# Fitting an antibody to a PTS EIIA domain

How does a binder cover exposed hydrophobic side chains while satisfying the charges and backbone groups around them? That is the problem posed by this site on the PTS EIIA type-4 domain-containing protein from Loigolactobacillus, where a helix displaying leucine and phenylalanine lies beside a strand and several glutamates.

The target sequence is: MNVGIVVVAHTKEMAVGLAKTLQHIAPQLSVTAAGGDSKNNVGTSMARIETAFKANLATELMVFYDFGSARRNIELAAAFGEKNVYIYDAAFTEGACRAATMLQAGKPQQEINQALQKLMIKAQQ

The starting antibody Fv is: VH: QVELVQSGAEVKKPGESLKISCKGSGYTYPNSASGWVRQAPGKGLEWMGIITLSDGVTRYSPSFQGQVTISADKSISTAYLQWSSLKASDTAMYYCARKVNSPGERLSVYWGQGTLVTVSS VL: DIALTQPASVSGSPGQSITISCTGTSSNVGGYYGVSWYQQHPGKAPKLMIYENSVRASGVSNRFSGSKSGNTASLTISGLQAEDEADYYCSSKDDIHKSRVFGGGTKLTVL

Structure prediction before any mutation:
Amino acid sequence: MNVGIVVVAHTKEMAVGLAKTLQHIAPQLSVTAAGGDSKNNVGTSMARIETAFKANLATELMVFYDFGSARRNIELAAAFGEKNVYIYDAAFTEGACRAATMLQAGKPQQEINQALQKLMIKAQQ
Amino acid sequence: QVELVQSGAEVKKPGESLKISCKGSGYTYPNSASGWVRQAPGKGLEWMGIITLSDGVTRYSPSFQGQVTISADKSISTAYLQWSSLKASDTAMYYCARKVNSPGERLSVYWGQGTLVTVSS
Amino acid sequence: DIALTQPASVSGSPGQSITISCTGTSSNVGGYYGVSWYQQHPGKAPKLMIYENSVRASGVSNRFSGSKSGNTASLTISGLQAEDEADYYCSSKDDIHKSRVFGGGTKLTVL
Repeated sequence: MNVGIVVVAHTKEMAVGLAKTLQHIAPQLSVTAAGGDSKNNVGTSMARIETAFKANLATELMVFYDFGSARRNIELAAAFGEKNVYIYDAAFTEGACRAATMLQAGKPQQEINQALQKLMIKAQQ
Repeated sequence: QVELVQSGAEVKKPGESLKISCKGSGYTYPNSASGWVRQAPGKGLEWMGIITLSDGVTRYSPSFQGQVTISADKSISTAYLQWSSLKASDTAMYYCARKVNSPGERLSVYWGQGTLVTVSS
Repeated sequence: DIALTQPASVSGSPGQSITISCTGTSSNVGGYYGVSWYQQHPGKAPKLMIYENSVRASGVSNRFSGSKSGNTASLTISGLQAEDEADYYCSSKDDIHKSRVFGGGTKLTVL
């Protein structure tokens, strides 16, 4: 309950679809999703991301995203929110699923971060 | 060894301009944001505003909107707080603070040492 | 403009527990955003003690705990020690003003 997952994607359907998969892998985890821009076009929305952060029951949020341009809106939402937000530059589906699996197994976040290092395919900040 | 180092104390007269700084060092934080907090002598903390260093997006407290300018230079990890015309009521300690996203760690907030600004005739 | 309400001072003896209250509105403390607590010793910068209502910040003693009910947040310090003598501030985001607000501060005296 202290750690939850948020998935952010450029379409609502992609974000919701991955969140459904993660919830199956980790039934006890809080998983929330943000996808699409404010008009439901391809893109992301800071407001939708903020809503997904607030709706998550956890205080520590592991955030996975599909494309690099989503990262900016995640950073903005994290800067203005109260929760402890960890932005993962990992493979979207593979990273999120690995994190969900390890969280469901009770692994500490530090061990999960180490496991995700090989999936950090977006590490170009 | 994360540090936030603020510019030194200032003694100014009403009507003068001033720009103070807050430089971060000892790390690279791509989603770092810098907040400014005022504390008048013997008084409590007042949140002034915040800036994201990555893209310069600012938000101001309603009490400070139009009263100060917050800016940043990402290339040197520095945030600024600026007045065009100081008032005696601007006499205060000014702190910068940055929320740090350290993987595997609980939330950390680093604070600068403070910059005392004294505005008097 | 908007400030959260805290008692001006509280006192306690070593070993006792004390509680500091922080009262706001439904747009801040009573809303979805968590409450943070800061400790400030004289002449020093503030230190984050609690975030998200009840989560201790890195390196903070388990003698410090936080809670929230409705529009009121509470910081409890158990096993009071001389080093706990300081000013304490609550803070929350305000959804209406899109701003962070602080409480007026509480001076804790350890007798």

All structures and binding changes here are computed predictions, unconfirmed by measurement. Numbering is sequential along each chain. Binder residues are marked VH or VL, and unmarked residues belong to the target. Each variant is built on the current lead, initially the starting design, and compared with it.

## Along the strand

VH R59 rests against F80, and the backbone of VH E105 hydrogen-bonds to N84 and Y86. VH S54 only grazes E75, as VH N101 does N84 and V85. Is VH S54T + R59Y + N101H + E105L favourable or unfavourable for binding?

Unfavourable, by prediction. The variant cannot be placed reliably on the target, so the cause stays open.

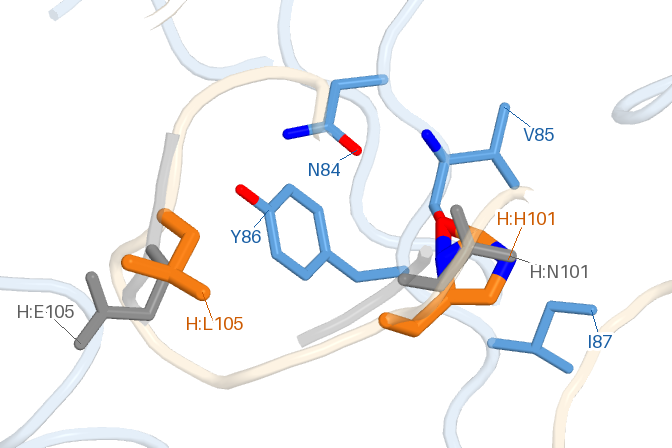
VH N101H + E105L beside target N84, V85, Y86 and I87, with old side chains gray, new ones orange and target residues blue. Throughout, dashed lines are the polar contacts of just the one model drawn; the text goes by what most predictions agree on, which may be fewer bonds.

The framework residue VL Y51 hydrogen-bonds to E60 and lies against N84. VH N101 and VH R106 skim the strand, and VL G34 skims E82. Would VH N101D + R106N with VL G34T + Y51W bind less well than the current lead?

Yes, far less well in the model, with no dependable pose. Tryptophan lacks the tyrosine hydroxyl, and the variant is more negative near acidic E60; either could contribute.

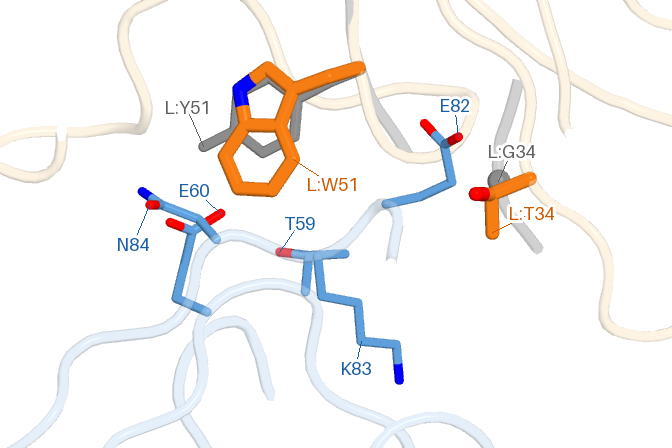
VL Y51W + G34T, laid onto the earlier pose, near target E60, E82 and N84.

## Around the helices and their rim

VL K93 forms a salt bridge with E50 and a hydrogen bond to the F80 backbone. VH R106 is peripheral, and VH L53 has no steady partner. Would you agree that VH L53I + R106P with VL K93T makes a better binder?

The prediction disagrees: it binds worse. Its placement is uncertain, but a short, neutral threonine cannot keep the salt bridge, and proline may distort CDR-H3.

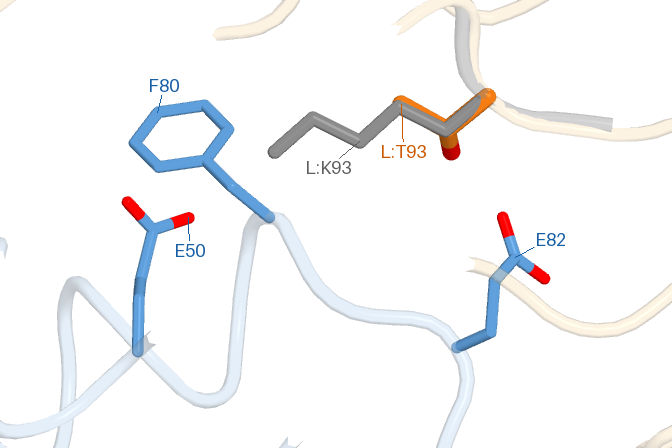
VL K93T, laid onto the earlier pose, near target E50, F80 and E82.

VH N31 sits against E75, while VH N101 brushes the strand and VH P103 brushes Y86 and N113. Does VH N31D + N101L + P103Y help or harm binding?

It is predicted to do substantial harm. No clear pose emerges, though repulsion between the new aspartate and E75 is one possibility.

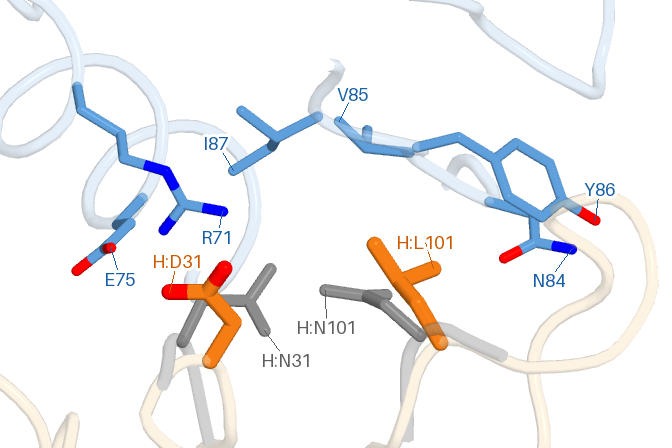
VH N101L + N31D, superposed on the earlier pose, with target E75, N84 and V85.

VL K93 pairs with E50, VL D95 just reaches K54, and VL N28 and VL I96 make no lasting contact. Would VL N28D + K93Y + D95T + I96K weaken binding?

Yes, computed binding is weaker, and the geometry is unresolved. Removing the positive partner of E50 is again a plausible cost.

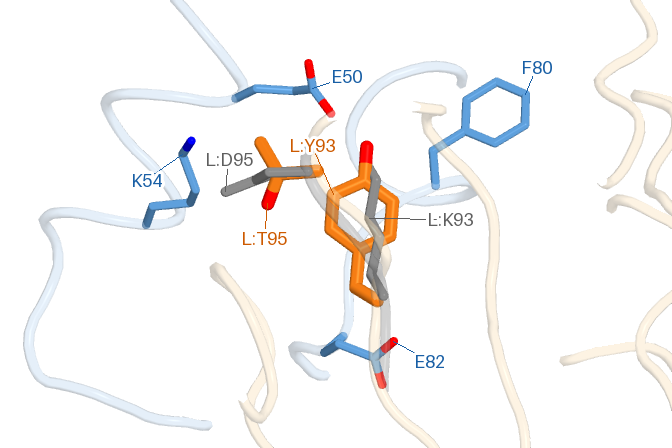
VL K93Y + D95T, superposed on the earlier pose, with target E50, K54 and F80.

VH T52 leans on L76, VH S102 grazes Y86, VH P30 has no steady contact, and VL K93 holds E50. Suppose VH P30E + T52D + S102G with VL K93E is called an improvement. Do you agree?

The model says it binds far worse and offers no trustworthy pose. Glutamate would probably repel E50, and aspartate beside hydrophobic L76 would pay a price for shedding water.

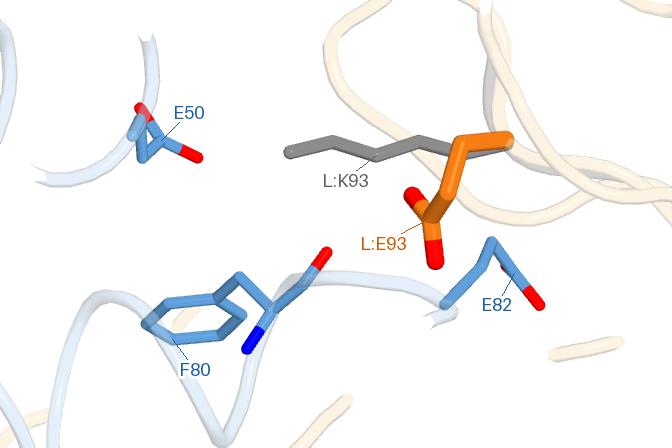
VL K93E, laid onto the earlier pose, beside target E50, F80 and E82.

VH D55 forms a salt bridge with R72. VH S54 lightly touches E75, while VH P103 and VH R106 skim the area around Y86. Is VH S54Y + D55Y + P103Y + R106K favourable or unfavourable?

Neither; it looks neutral in the prediction, so the current lead stays. VH Y54 lies against E75 and Q124, VH Y103 meets Y86 and N113, and VH K106 grazes N84. VH Y55 still touches R72 but cannot pair with its charge, and VH N31 leaves E75. The added packing may simply offset these losses.

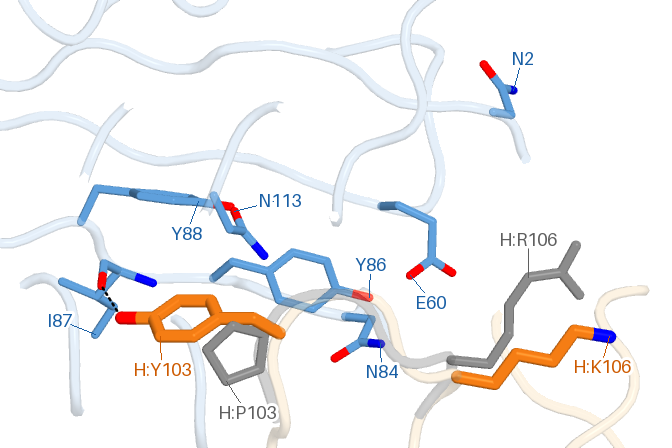
VH P103Y + R106K with target E60, N84, Y86 and N113.

Take just VH S54 and VH P103, with their faint contacts at E75 and at Y86 and N113. Would VH S54A + P103K bind less well than the current lead?

Yes, it is expected to, and its pose is uncertain. Neither replacement offers a broad ring for packing, but the contacts do not explain the decline.

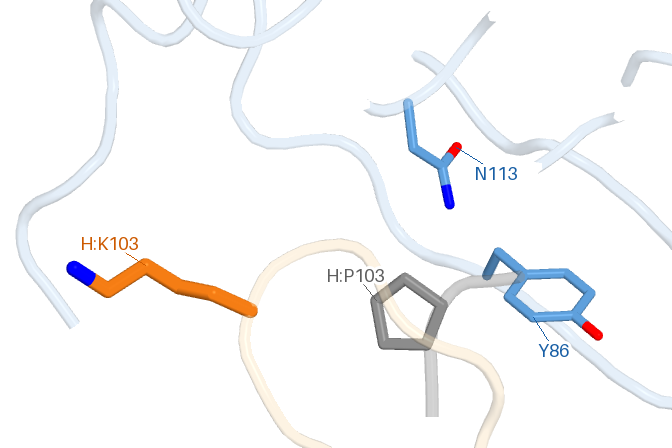
VH P103K, laid onto the earlier pose, near target Y86 and N113.

## Across helix, loop and strand

VH T52 contacts L76, VH L107 contacts N84, and VL Y51 touches both N84 and E60. Would you accept that VH T52M + L107T with VL Y51S binds better?

The prediction is that it binds much worse, with no reliable placement. Methionine may crowd the helix, while the two smaller side chains may leave N84 uncovered.

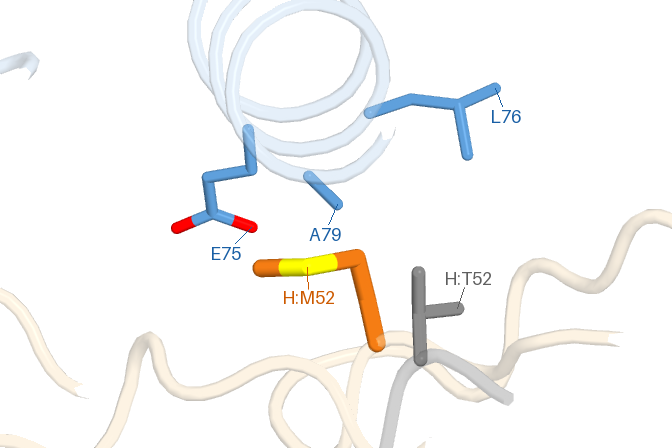
VH T52M beside target E75, L76 and A79.

VH S54 and VH P103 hardly reach their neighbours, while VL K93 bonds to E50 and the F80 backbone. Is VH S54Y + P103F with VL K93R good or bad for binding?

Good, according to the model, and this variant becomes the current lead. VH Y54 rests on R71 and E75, and VH F103 on Y86 and N113. VL R93 keeps the E50 salt bridge and lies against F80.

The pose shifts, bringing VH W47 onto F80, VH Y29 onto Y86 and VH T52 into a hydrogen bond with E75. The losses include the salt bridge from VH D55 to R72. The rings probably fill spare room while arginine preserves the charge, though no single mutation can take the credit.

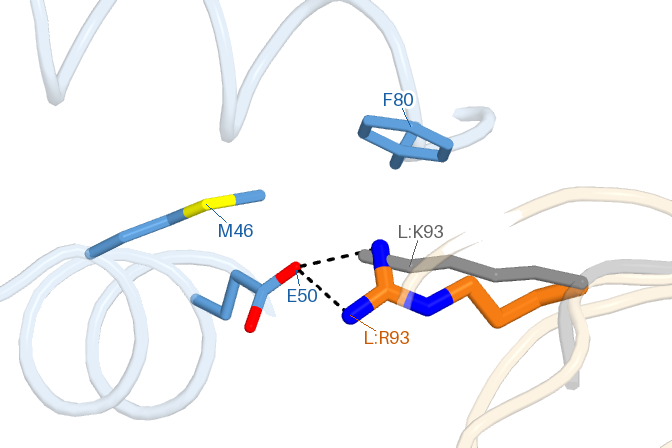
VL K93R with target M46, E50 and F80, the old binder laid onto the new pose.

VH Y54 now covers R71 and E75. VL Y51 and VL E52 both touch E82, and VL R100 pairs with that glutamate while also holding F80. Would VH Y54G with VL Y51L + E52Y + R100Y bind less well?

Yes, predicted binding falls sharply, and no pose is convincing. Losing a ring and a salt bridge may outweigh any relief from separating the like charges of VL E52 and target E82.

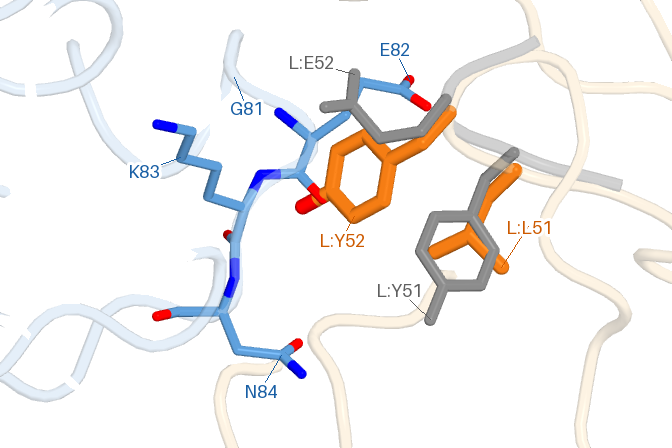
VL E52Y + Y51L, superposed on the earlier pose, with target G81, E82, K83 and N84.

## The VH loops

VH N101 now touches N84 and hydrogen-bonds to the V85 backbone, while VH R106 only brushes N84. Would you agree that VH N101Q + R106K is a better binder?

The model agrees, and both mutations are carried forward. VH Q101 sits against V85, and VH K106 has no steady contact. Glutamine's extra carbon may position its amide better along the strand, but the contacts show no obvious gain.

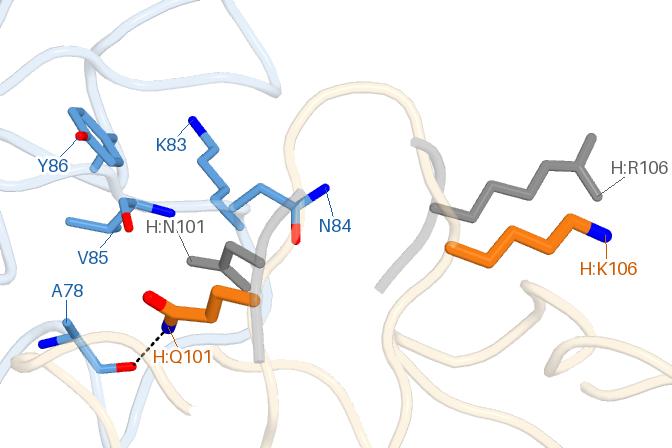
VH N101Q + R106K near target K83, N84, V85 and Y86.

VH N31 grazes I87, and VH T52 hydrogen-bonds to E75 beside L76. VH Y54 covers R71 and E75, and VH F103 covers Y86 and Q109. Is VH N31R + T52S + Y54K + F103P favourable or unfavourable?

Strongly unfavourable, as computed. VH R31 reaches A78, A79 and the V85 backbone, VH S52 touches F80, and VH K54 forms a salt bridge with E75. VH P103, however, has no steady partner. The new contacts apparently cannot repay the loss of two rings and the threonine's hydrogen bond.

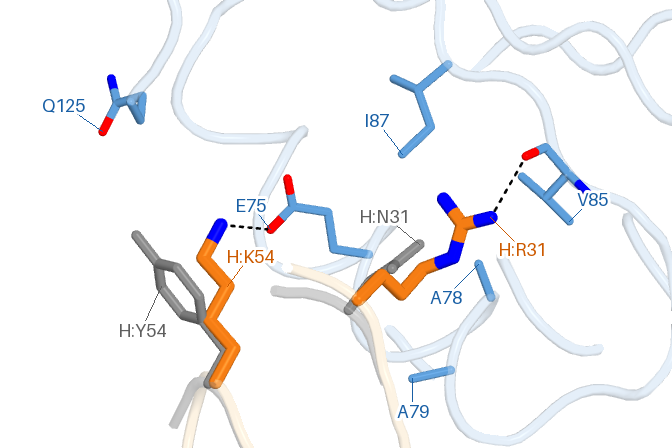
VH N31R + Y54K with target E75, A78, A79 and V85, the old binder laid onto the new pose.

## The VL loops and their VH neighbours

VH R59 rests on F80, VL Y33 just reaches E50, and VL E52 touches E82 and bonds to it through its own backbone. Would VH R59W with VL Y33R + E52K bind less well than the current lead?

Yes, less well by prediction. VH W59 spreads over M46, L76 and F80, VL R33 pairs with E50, and VL K52 keeps the E82 contacts. Meanwhile VL Y51 and VL R100 both let go of E82. The additions may unsettle their neighbours, though the contacts give no firm explanation.

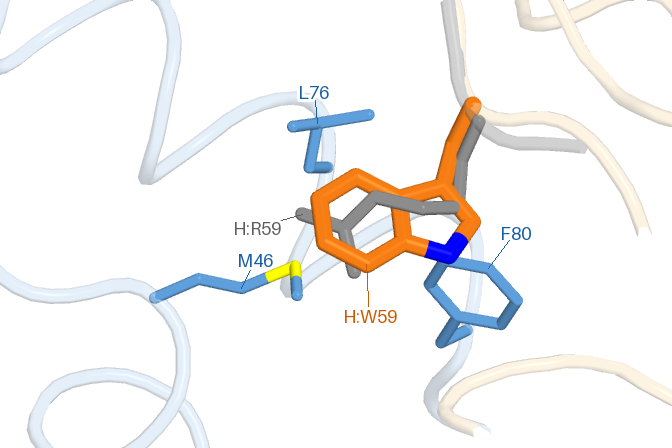
VH R59W beside target M46, L76 and F80.

VL G34 makes only glancing contact with E82, as VL K98 does with F80. Is it fair to say that VL G34R + K98L improves binding?

No, modelled binding is far worse. Both new side chains remain marginal, but VH I50 leaves F80, VL Y32 loses its backbone bond to K54, and VL D95 approaches the like charge of E50. Replacing glycine may reshape the loop, which would also fit the earlier threonine variant.

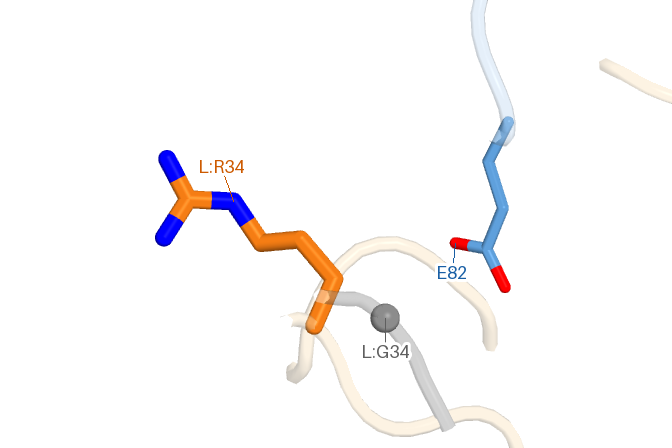
VL G34R near target E82.

VH Y29 lies against Y86, VH S102 skims E60 and N84, and VL K98 and VL S99 skim F80. Does VH Y29S + S102R with VL K98D + S99A favour or disfavour binding?

It favours binding in the prediction and becomes the current lead. VH S29 gives up its contact, but the backbones of VH R102 and VH F103 now hydrogen-bond to Y86. VL D98 and VL A99 stay peripheral. Better alignment of CDR-H3 with the strand may explain the gain, which comes even though VL R100 loses its salt bridge to E82.

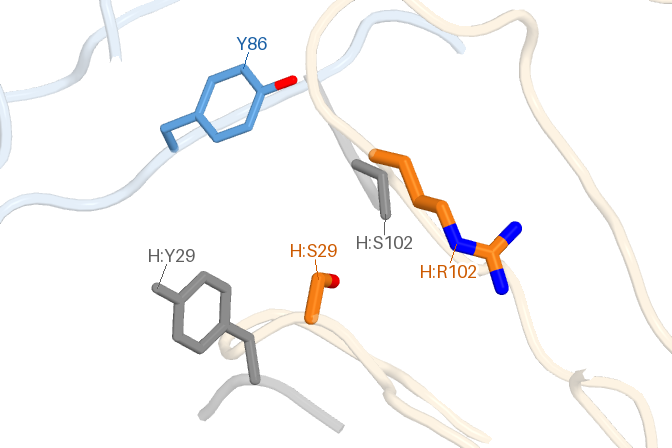
VH S102R + Y29S beside target Y86.

## The whole interface

The best design overall carries VH Y29S + S54Y + N101Q + S102R + P103F + R106K and VL K93R + K98D + S99A. It is predicted to bind far better than the start, with moderate confidence in the modelled interface.

Its sequence is: VH: QVELVQSGAEVKKPGESLKISCKGSGYTSPNSASGWVRQAPGKGLEWMGIITLYDGVTRYSPSFQGQVTISADKSISTAYLQWSSLKASDTAMYYCARKVQRFGEKLSVYWGQGTLVTVSS VL: DIALTQPASVSGSPGQSITISCTGTSSNVGGYYGVSWYQQHPGKAPKLMIYENSVRASGVSNRFSGSKSGNTASLTISGLQAEDEADYYCSSRDDIHDARVFGGGTKLTVL

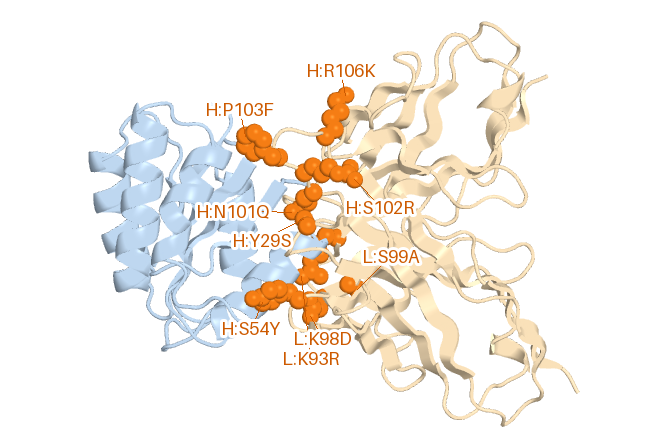
The final complex, with the target pale blue, the binder pale orange and side chains that differ from the start as orange spheres.

On the helices, the predictions favour surrounding F80 with VH W47, VH R59 and VL R93, and covering L76 with VH T52 and VH V57. They prefer a long, positive side chain at VL 93 to meet E50, and tyrosine at VH 54 against R71 and E75. Along the strand, they favour an amide at VH 101, phenylalanine at VH 103, and CDR-H3 backbone hydrogen bonds to E60, N84 and Y86.

They argue against removing the positive charge at VL 93, and against replacing VH T52, VL G34 or VL Y51, where every variant tried fares far worse. Because the mutations come in groups, these preferences are inferences. Overall, the predictions favour aromatic packing and a good backbone fit over extra salt bridges gained at the expense of existing contacts.